# A nanobody against an Mrr-like N-terminal domain

A loop tyrosine is the only aromatic residue in this binding site, where it sits among isoleucines, polar groups and several positive charges. The target is the restriction system protein Mrr-like N-terminal domain-containing protein from Bacteria candidate phyla, possibly just one domain of it, and the binder is a 115-residue nanobody. All structures and binding outcomes here are computed, not measured.

Target sequence: MQKNSTKIANFSVNDLILFCIHSIVLNSEQCSFERLVKECFTLFPDTLKFSRYPIWPDSRKLDRPLRALRSEKLIIGDSKNYFILTKTGEEKALEVAKSLRQGKLL

Starting binder: QVQLQESGGGLVQAGGSLRLSCAASGSIDDDDYMTWYRQAPGKQREWVATMRGTRRKNYASSVEGRFTLSRDNAKNTVYLQMNSLKPEDTAVYYCNLLDSKDEYWGQGTQVTVSS

In silico complex, binder last:
Amino acid sequence: MQKNSTKIANFSVNDLILFCIHSIVLNSEQCSFERLVKECFTLFPDTLKFSRYPIWPDSRKLDRPLRALRSEKLIIGDSKNYFILTKTGEEKALEVAKSLRQGKLL
Amino acid sequence: QVQLQESGGGLVQAGGSLRLSCAASGSIDDDDYMTWYRQAPGKQREWVATMRGTRRKNYASSVEGRFTLSRDNAKNTVYLQMNSLKPEDTAVYYCNLLDSKDEYWGQGTQVTVSS
């Protein structure tokens, strides 16, 4: 078993999506829903891939995680517009980013 | 514990302007988020604009360039200046405060834009 696969398995989908929002914002981009689908599928394809068509993203898999991130007060915005991180969301995303770098998953 | 009171809503013709106020019962921390949401009849509540401090402002695409957030810390009040109003801006507008512990909502103020 590769170390990379083990390290990803130890993160919740919510944490990985929060990291993706953070990555987009750090690149000075607006985190629209479509941009988030692209980032998550690019960095963590297993979080979004269709079971029967794994080379295509299943964007519906973001719905529940985004509701959870909003409920935990980590993000503000909506899917019709774009998302921003709260201070708490930024802090948590930085923790996830640090852990991913230490595991060489980035 | 924090109470929010919206005011400034009303009836206005398309192309007109309104300024909404959201007065907080206590001081608003520079790290707190003051957000406006709106809800039209039969629709889901939607995000309109968010302000953190005096400089970090974010707007929904449909209102960018027309709506402007500002705040008066001495009055613990956040303002939403709404210009170039359109009938699709008709909604109840809700003020929201998100601090490190909790989220607070006002009761809402009606904005009606006639053509």

Numbering is sequential along each chain, not by an antibody scheme. Below, residues numbered 70 to 90 are the target's, and all others are the binder's. Each round is compared with the parent, the best design so far.

Initially, the binder's framework W47 lies across target I76, G77, N81 and Y82. Binder backbone at W47, Y59 and S61 takes part in hydrogen bonds with target D78, Y82 and N81, respectively. CDR1 reaches K87, CDR2 covers I84, and CDR3 meets K73.

## The Y82 and I76 surface

In round 1, R56K+N58W increases the binder's predicted affinity. CDR2 position 56 has no stable contact as either residue. W58 meets target Y82 and I84 as asparagine did, but its broad indole plausibly buries more of their nonpolar surface. Although neither mutation is isolated, both carry forward into the new parent.

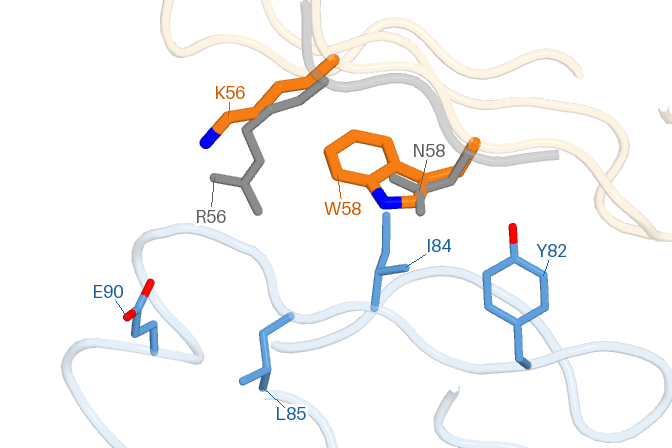
N58W and R56K near target Y82, I84, L85 and E90, with old side chains gray, new ones orange and target residues blue. Only one of the repeated predictions is pictured each time, with dashes for its possible hydrogen bonds; only those that persist from model to model count as bonds in the text.

Round 2, Y33I+T35I, appears strongly detrimental to predicted binding. In the parent's CDR1, Y33 rests against target I76 and T86 and hydrogen-bonds to the K87 backbone, while T35 grazes I76. The variant cannot be placed reliably. Isoleucine lacks tyrosine's reach and hydroxyl, which may explain the loss, though I35 could also contribute.

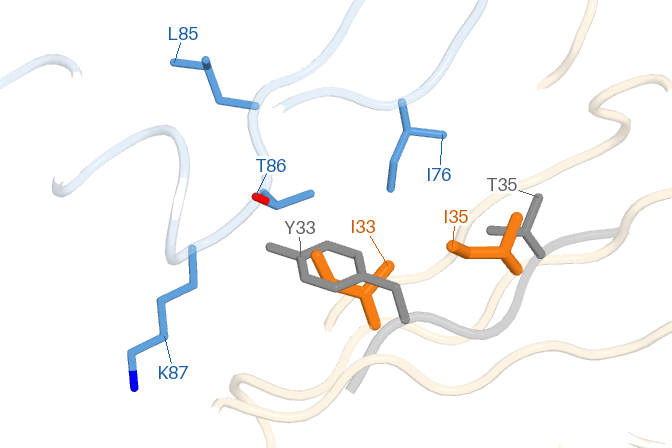
Y33I and T35I beside target I76, L85, T86 and K87.

Introducing W58N+L98V in round 3 sharply lowers predicted affinity, and the model finds no convincing bound arrangement. The pair removes the indole from target Y82 and I84 and shortens the CDR3 leucine that leans on K73. Shrinking both nonpolar contacts together may leave too little to hold the binder in place.

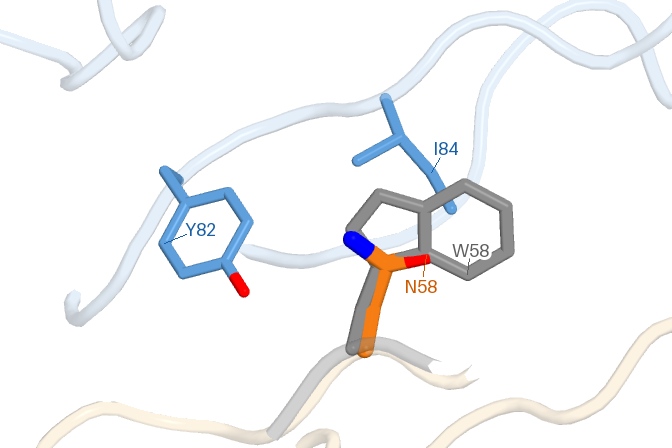
W58N next to target Y82 and I84.

## The basic rim and nearby CDR positions

The R52K+E103D variant of round 4 is expected to bind about as tightly as the parent, which stays. CDR2's R52 only brushes target K87, and K52 makes no lasting contact. In CDR3, D103 keeps the contact with K73 and adds a salt bridge, perhaps worth little because water competes for both charges.

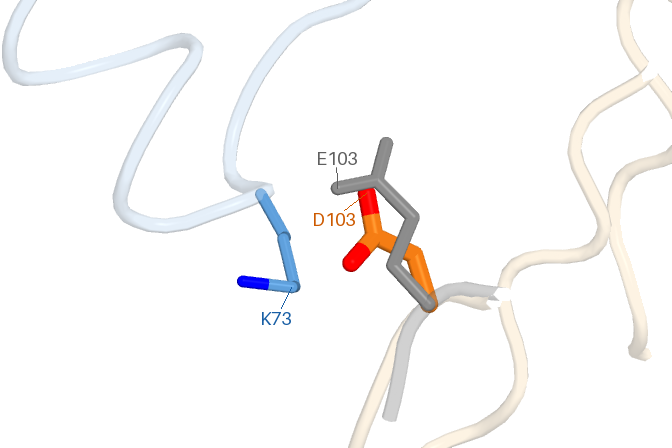
E103D beside target K73.

Round 5, D32Y+K56R, probably makes no real difference to predicted affinity and is not kept. Neither CDR1 position 32 nor CDR2 position 56 engages the target, before or after. Restoring arginine without an evident cost points to W58 as the likelier source of the first gain.

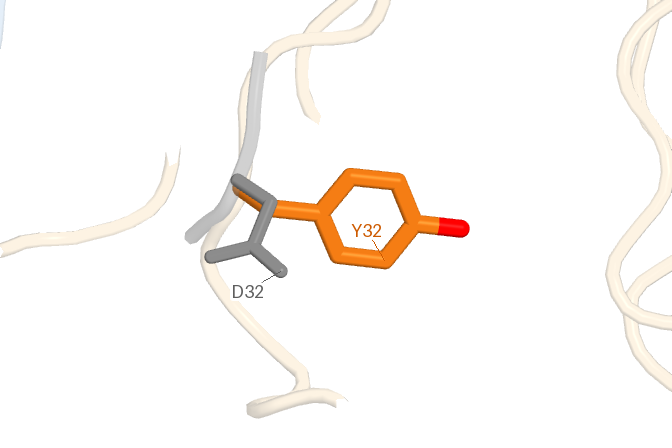
D32Y, with no target residue close enough to be drawn.

In round 6, T50D+E103L greatly decreases predicted affinity and leaves the binding geometry uncertain. The parent's T50, in CDR2, nestles against target I76 and I84, where a carboxylate would probably shed water without finding a partner. L103 also removes the negative charge near K73, so the blame cannot be assigned cleanly.

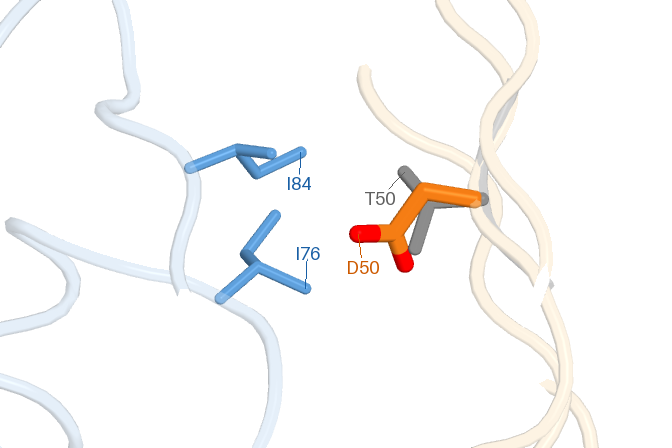
T50D near target I76 and I84, with the variant laid onto the earlier design's pose.

## The isoleucine pair and its flanks

Round 7, R55S+W58Q, appears detrimental to binding in the model. CDR2 position 55 stays clear of the target, while Q58 keeps I84 but loses Y82. Binder Y37 and E103 gain polar contacts with target R70, and L98 reaches I76, yet these apparently cannot replace the aromatic contact.

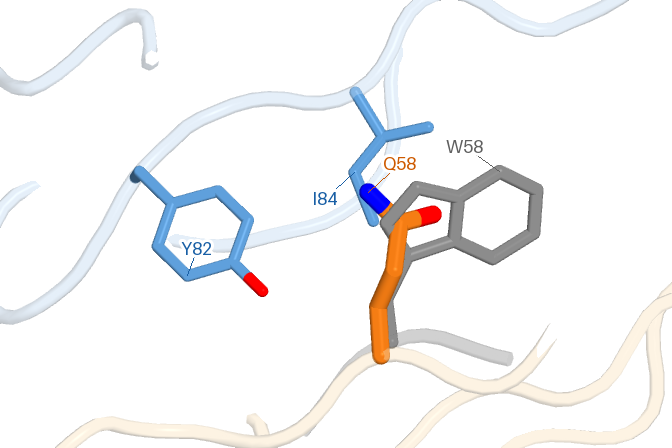
W58Q beside target Y82 and I84.

Introducing Y59V+L98F in round 8 lowers predicted affinity. CDR2's V59 preserves the backbone hydrogen bond to target Y82. F98 extends from K73 onto I76 and T86, binder A60 meets N81, and the salt bridge between D31 and K87 disappears. The larger ring may shift the binder unfavorably despite touching more of the target.

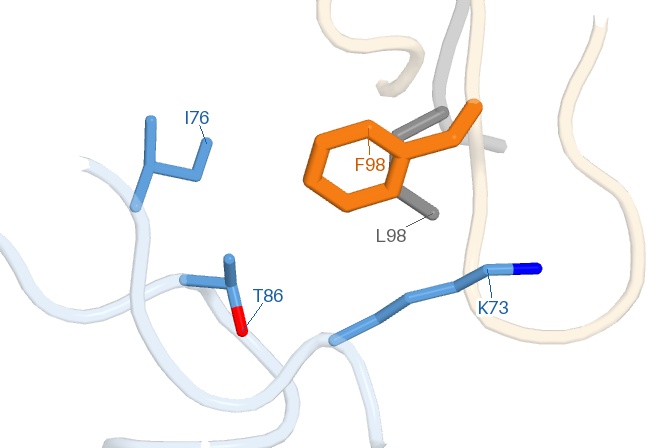
L98F among target K73, I76 and T86.

Round 9's D31M+T50I variant is predicted to bind far less tightly than the parent. In CDR1, M31 trades the salt bridge with target K87 for simple contact. I50 still meets I76 and I84, and L98 gains I76, but W47 loses I76, S61 loses its hydrogen bond to N81, and E103 leaves K73. The extra bulk at 50 may pry neighboring contacts apart.

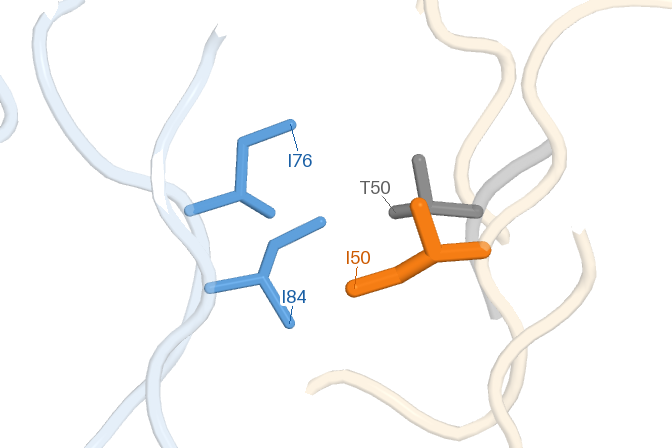
T50I against target I76 and I84.

## Around K73 and K87

For R52Y+E103G in round 10, the prediction is probably no real change, and the parent stays. Y52 skims target K87 much as arginine did, while G103 nearly loses touch with K73. Neither original side chain seems essential in this parent.

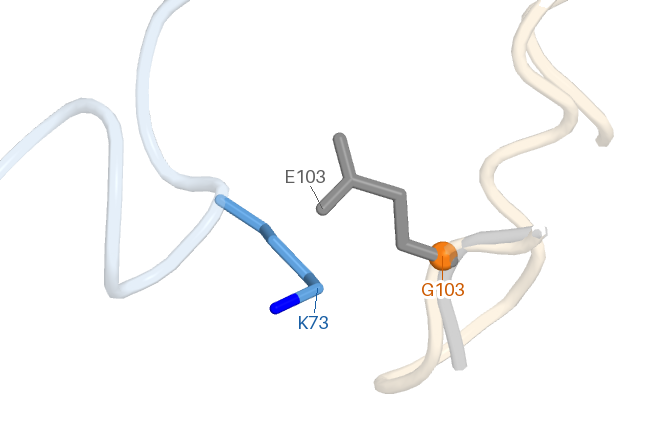
E103G near target K73.

In round 11, D31T+L98S decreases predicted affinity. T31 gives up the salt bridge to target K87, and S98 no longer reaches K73. Serine is small and polar, so it probably cannot cover the lysine's hydrocarbon stem as leucine does, but either loss could matter here.

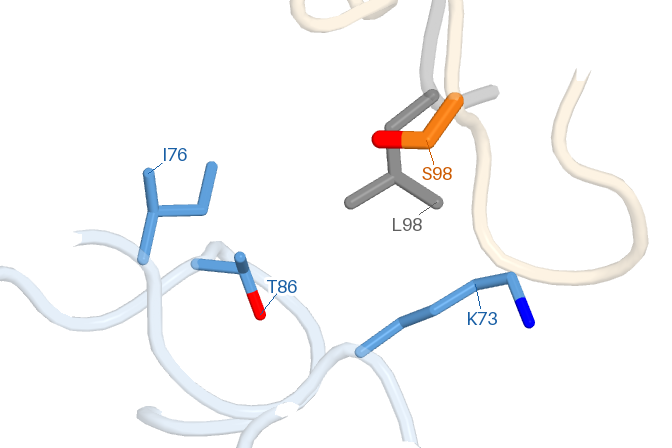
L98S near target K73, I76 and T86.

Round 12, D31N+Y59W, appears inconsequential for predicted binding and is not adopted. N31 loses the K87 salt bridge, and T50 slips off target I84. W59 keeps the backbone hydrogen bond to Y82, which needs no particular side chain. The salt bridge thus looks dispensable, shifting suspicion toward T50I in round 9 and L98S in round 11.

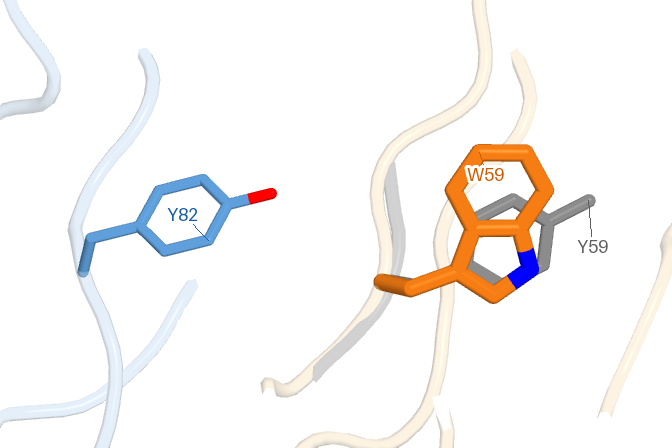
Y59W beside target Y82.

Introducing T50S+E103R in round 13 lowers predicted affinity substantially. Without threonine's methyl group, S50 only grazes target I76 and I84. R103 stays against K73 and hydrogen-bonds to the R70 backbone, while A60 picks up N81. Poorer filling at 50 is a plausible cause, as is adding positive charge to a basic rim.

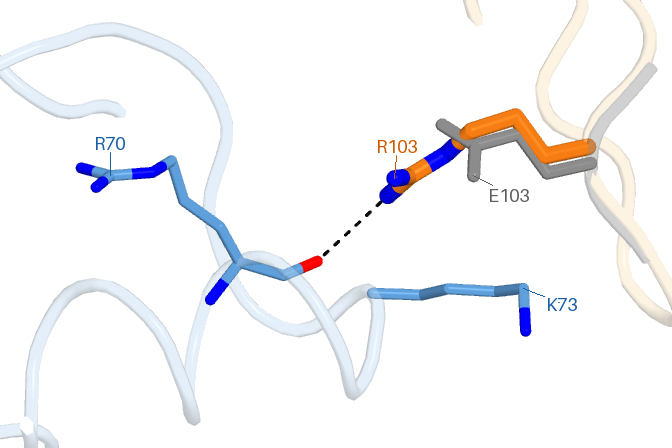
E103R alongside target R70 and K73.

The L98D+E103D variant of round 14 is expected to bind much less tightly than the parent. D98 makes only marginal contact with target K73, while D103 again lies against that lysine and forms a salt bridge. Since E103D was tolerated in round 4, L98D is the likelier culprit: position 98 seems to need nonpolar bulk more than a complementary charge.

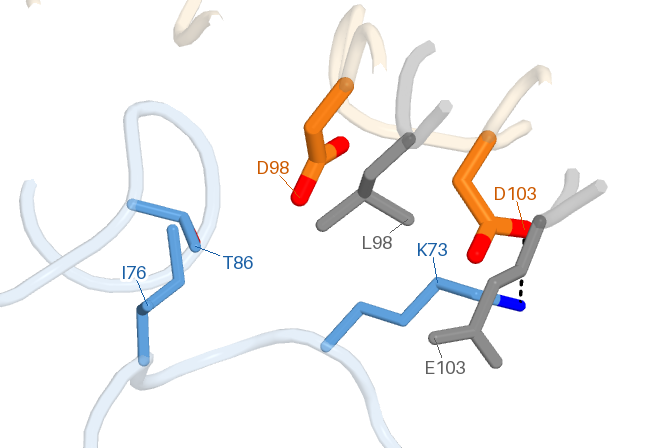
L98D and E103D near target K73, I76 and T86.

## CDR1 and CDR2 facing I84 to K87

Round 15, Y33W+T50P, probably brings a large loss in predicted affinity, and no dependable complex emerges. Tryptophan removes the hydroxyl from the residue that meets target I76, T86 and K87. Proline at 50, beside I76 and I84, lacks a backbone NH and may distort the binder's strand. Either could be responsible.

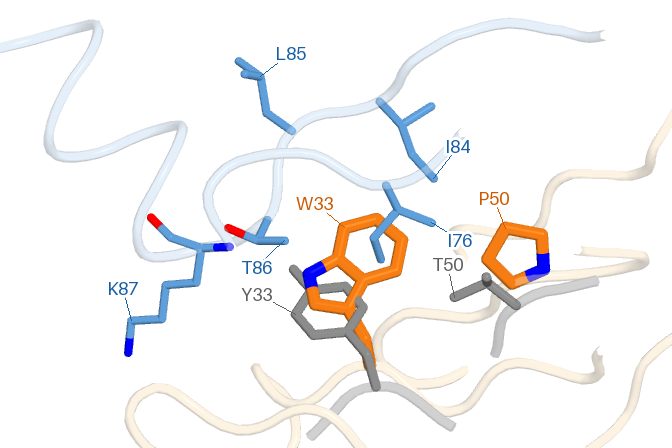
Y33W and T50P facing target I76, I84, L85, T86 and K87.

In round 16, Y33W+R52E sharply decreases predicted affinity. W33 spreads over target I76, I84, L85 and T86, but the hydrogen bond to the K87 backbone is gone and T50 loses I76. E52 has no persistent contact. The indole may crowd its neighbor while sacrificing a well-placed polar bond.

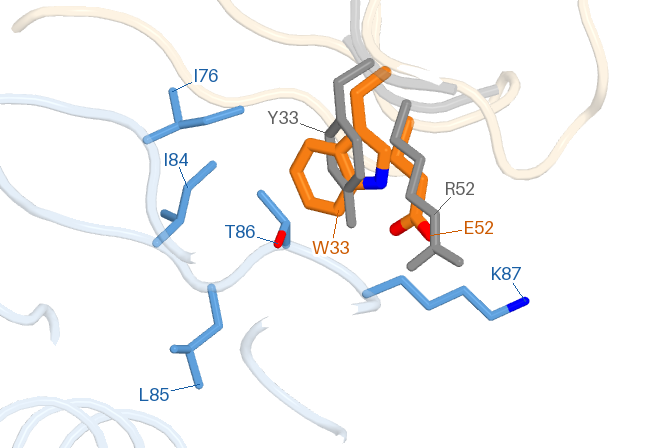
Y33W and R52E near target I76, I84, L85, T86 and K87.

Round 17, D29S+R52E, appears beneficial to predicted binding, and this pair makes the new parent. CDR1 position 29 remains out of contact, and E52 only brushes target K87. Elsewhere, Y37 hydrogen-bonds to R70, W47 gains side-by-side contact with D78, and E103 leaves K73 for a salt bridge with R70. An acid at 52 may suit this basic surface, though D29S is not separated from it and the local contacts explain little. The result also implicates Y33W in round 16.

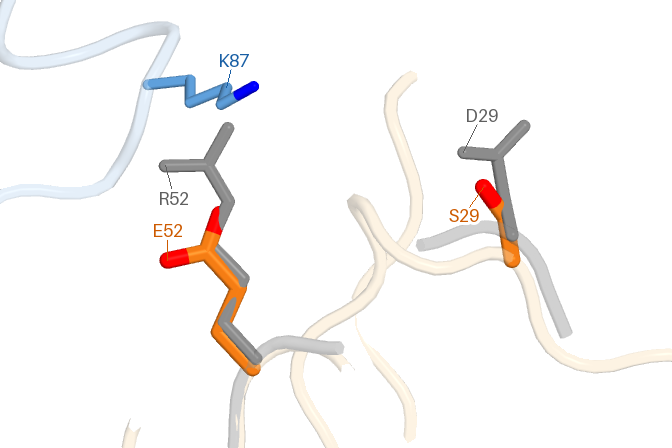
R52E and D29S, shown with target K87.

## The outer CDR positions and the R70 edge

Introducing M34V+R55S in round 18 keeps predicted affinity about level, so the parent is retained. Neither CDR1 position 34 nor CDR2 position 55 holds a contact with the target in either design. Tolerance of R55S here supports W58Q as the cause of the loss in round 7.

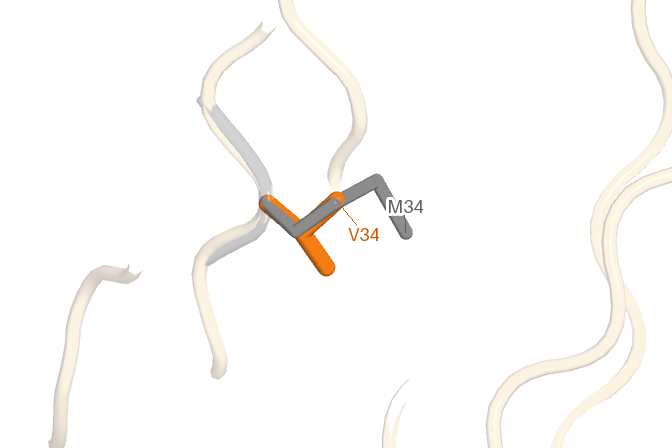
M34V, with no target residue near enough to appear.

Round 19's E52G+L98Y variant is predicted to bind less tightly than the parent. G52 loses the faint contact with target K87. Y98 keeps K73 and hydrogen-bonds to T88 but gives up I76. E103 swings back to a salt bridge with K73, both R70 contacts vanish, and W47 loses its packing against D78. The ring may displace this edge, although removing the acid at 52 could also matter.

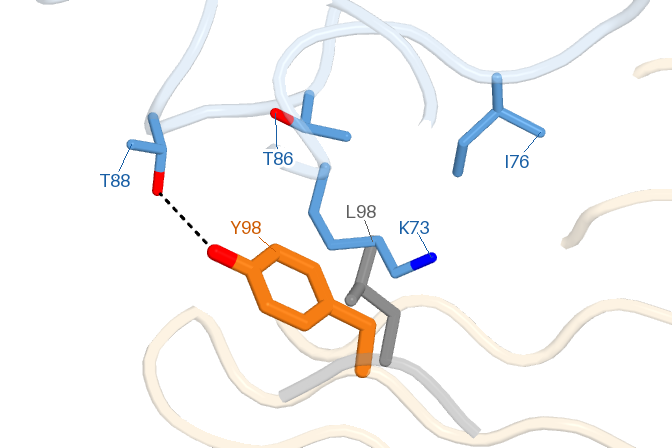
L98Y among target K73, I76, T86 and T88.

## The whole interface

The best design comes from round 17 and carries D29S+R52E+R56K+N58W. Its predicted binding is far better than the starting binder's, with moderate confidence in the modelled interface. That interface also includes a salt bridge from framework E46 to target K80.

Final binder: QVQLQESGGGLVQAGGSLRLSCAASGSISDDDYMTWYRQAPGKQREWVATMEGTRKKWYASSVEGRFTLSRDNAKNTVYLQMNSLKPEDTAVYYCNLLDSKDEYWGQGTQVTVSS

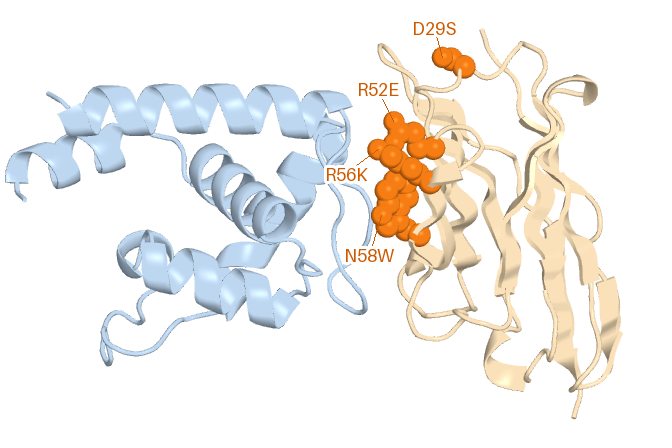
The final complex, with the target pale blue, the binder pale orange and side chains that differ from the start as orange spheres.

The predictions favor closely fitted coverage of target I76, Y82 and I84. In the binder, that means tryptophan at 58, threonine at 50, and tyrosine at 33 with its hydrogen bond to the K87 backbone. Leucine at 98 suits K73 and I76. Framework W47 and the backbone hydrogen bonds from 47, 59 and 61 support this core, although W47 and S61 were never mutated.

Around the basic rim, the predictions lean toward acids at 52 and 103, though neutral residues are tolerated there in some pairings. Positions 31, 32, 34, 55 and 56 appear to allow some variation. They disfavor smaller polar residues at 58 and replacements at 33, 50 or 98, where every variant tried fared worse, always alongside a second mutation. On this surface, an added contact or salt bridge is not enough to predict tighter binding.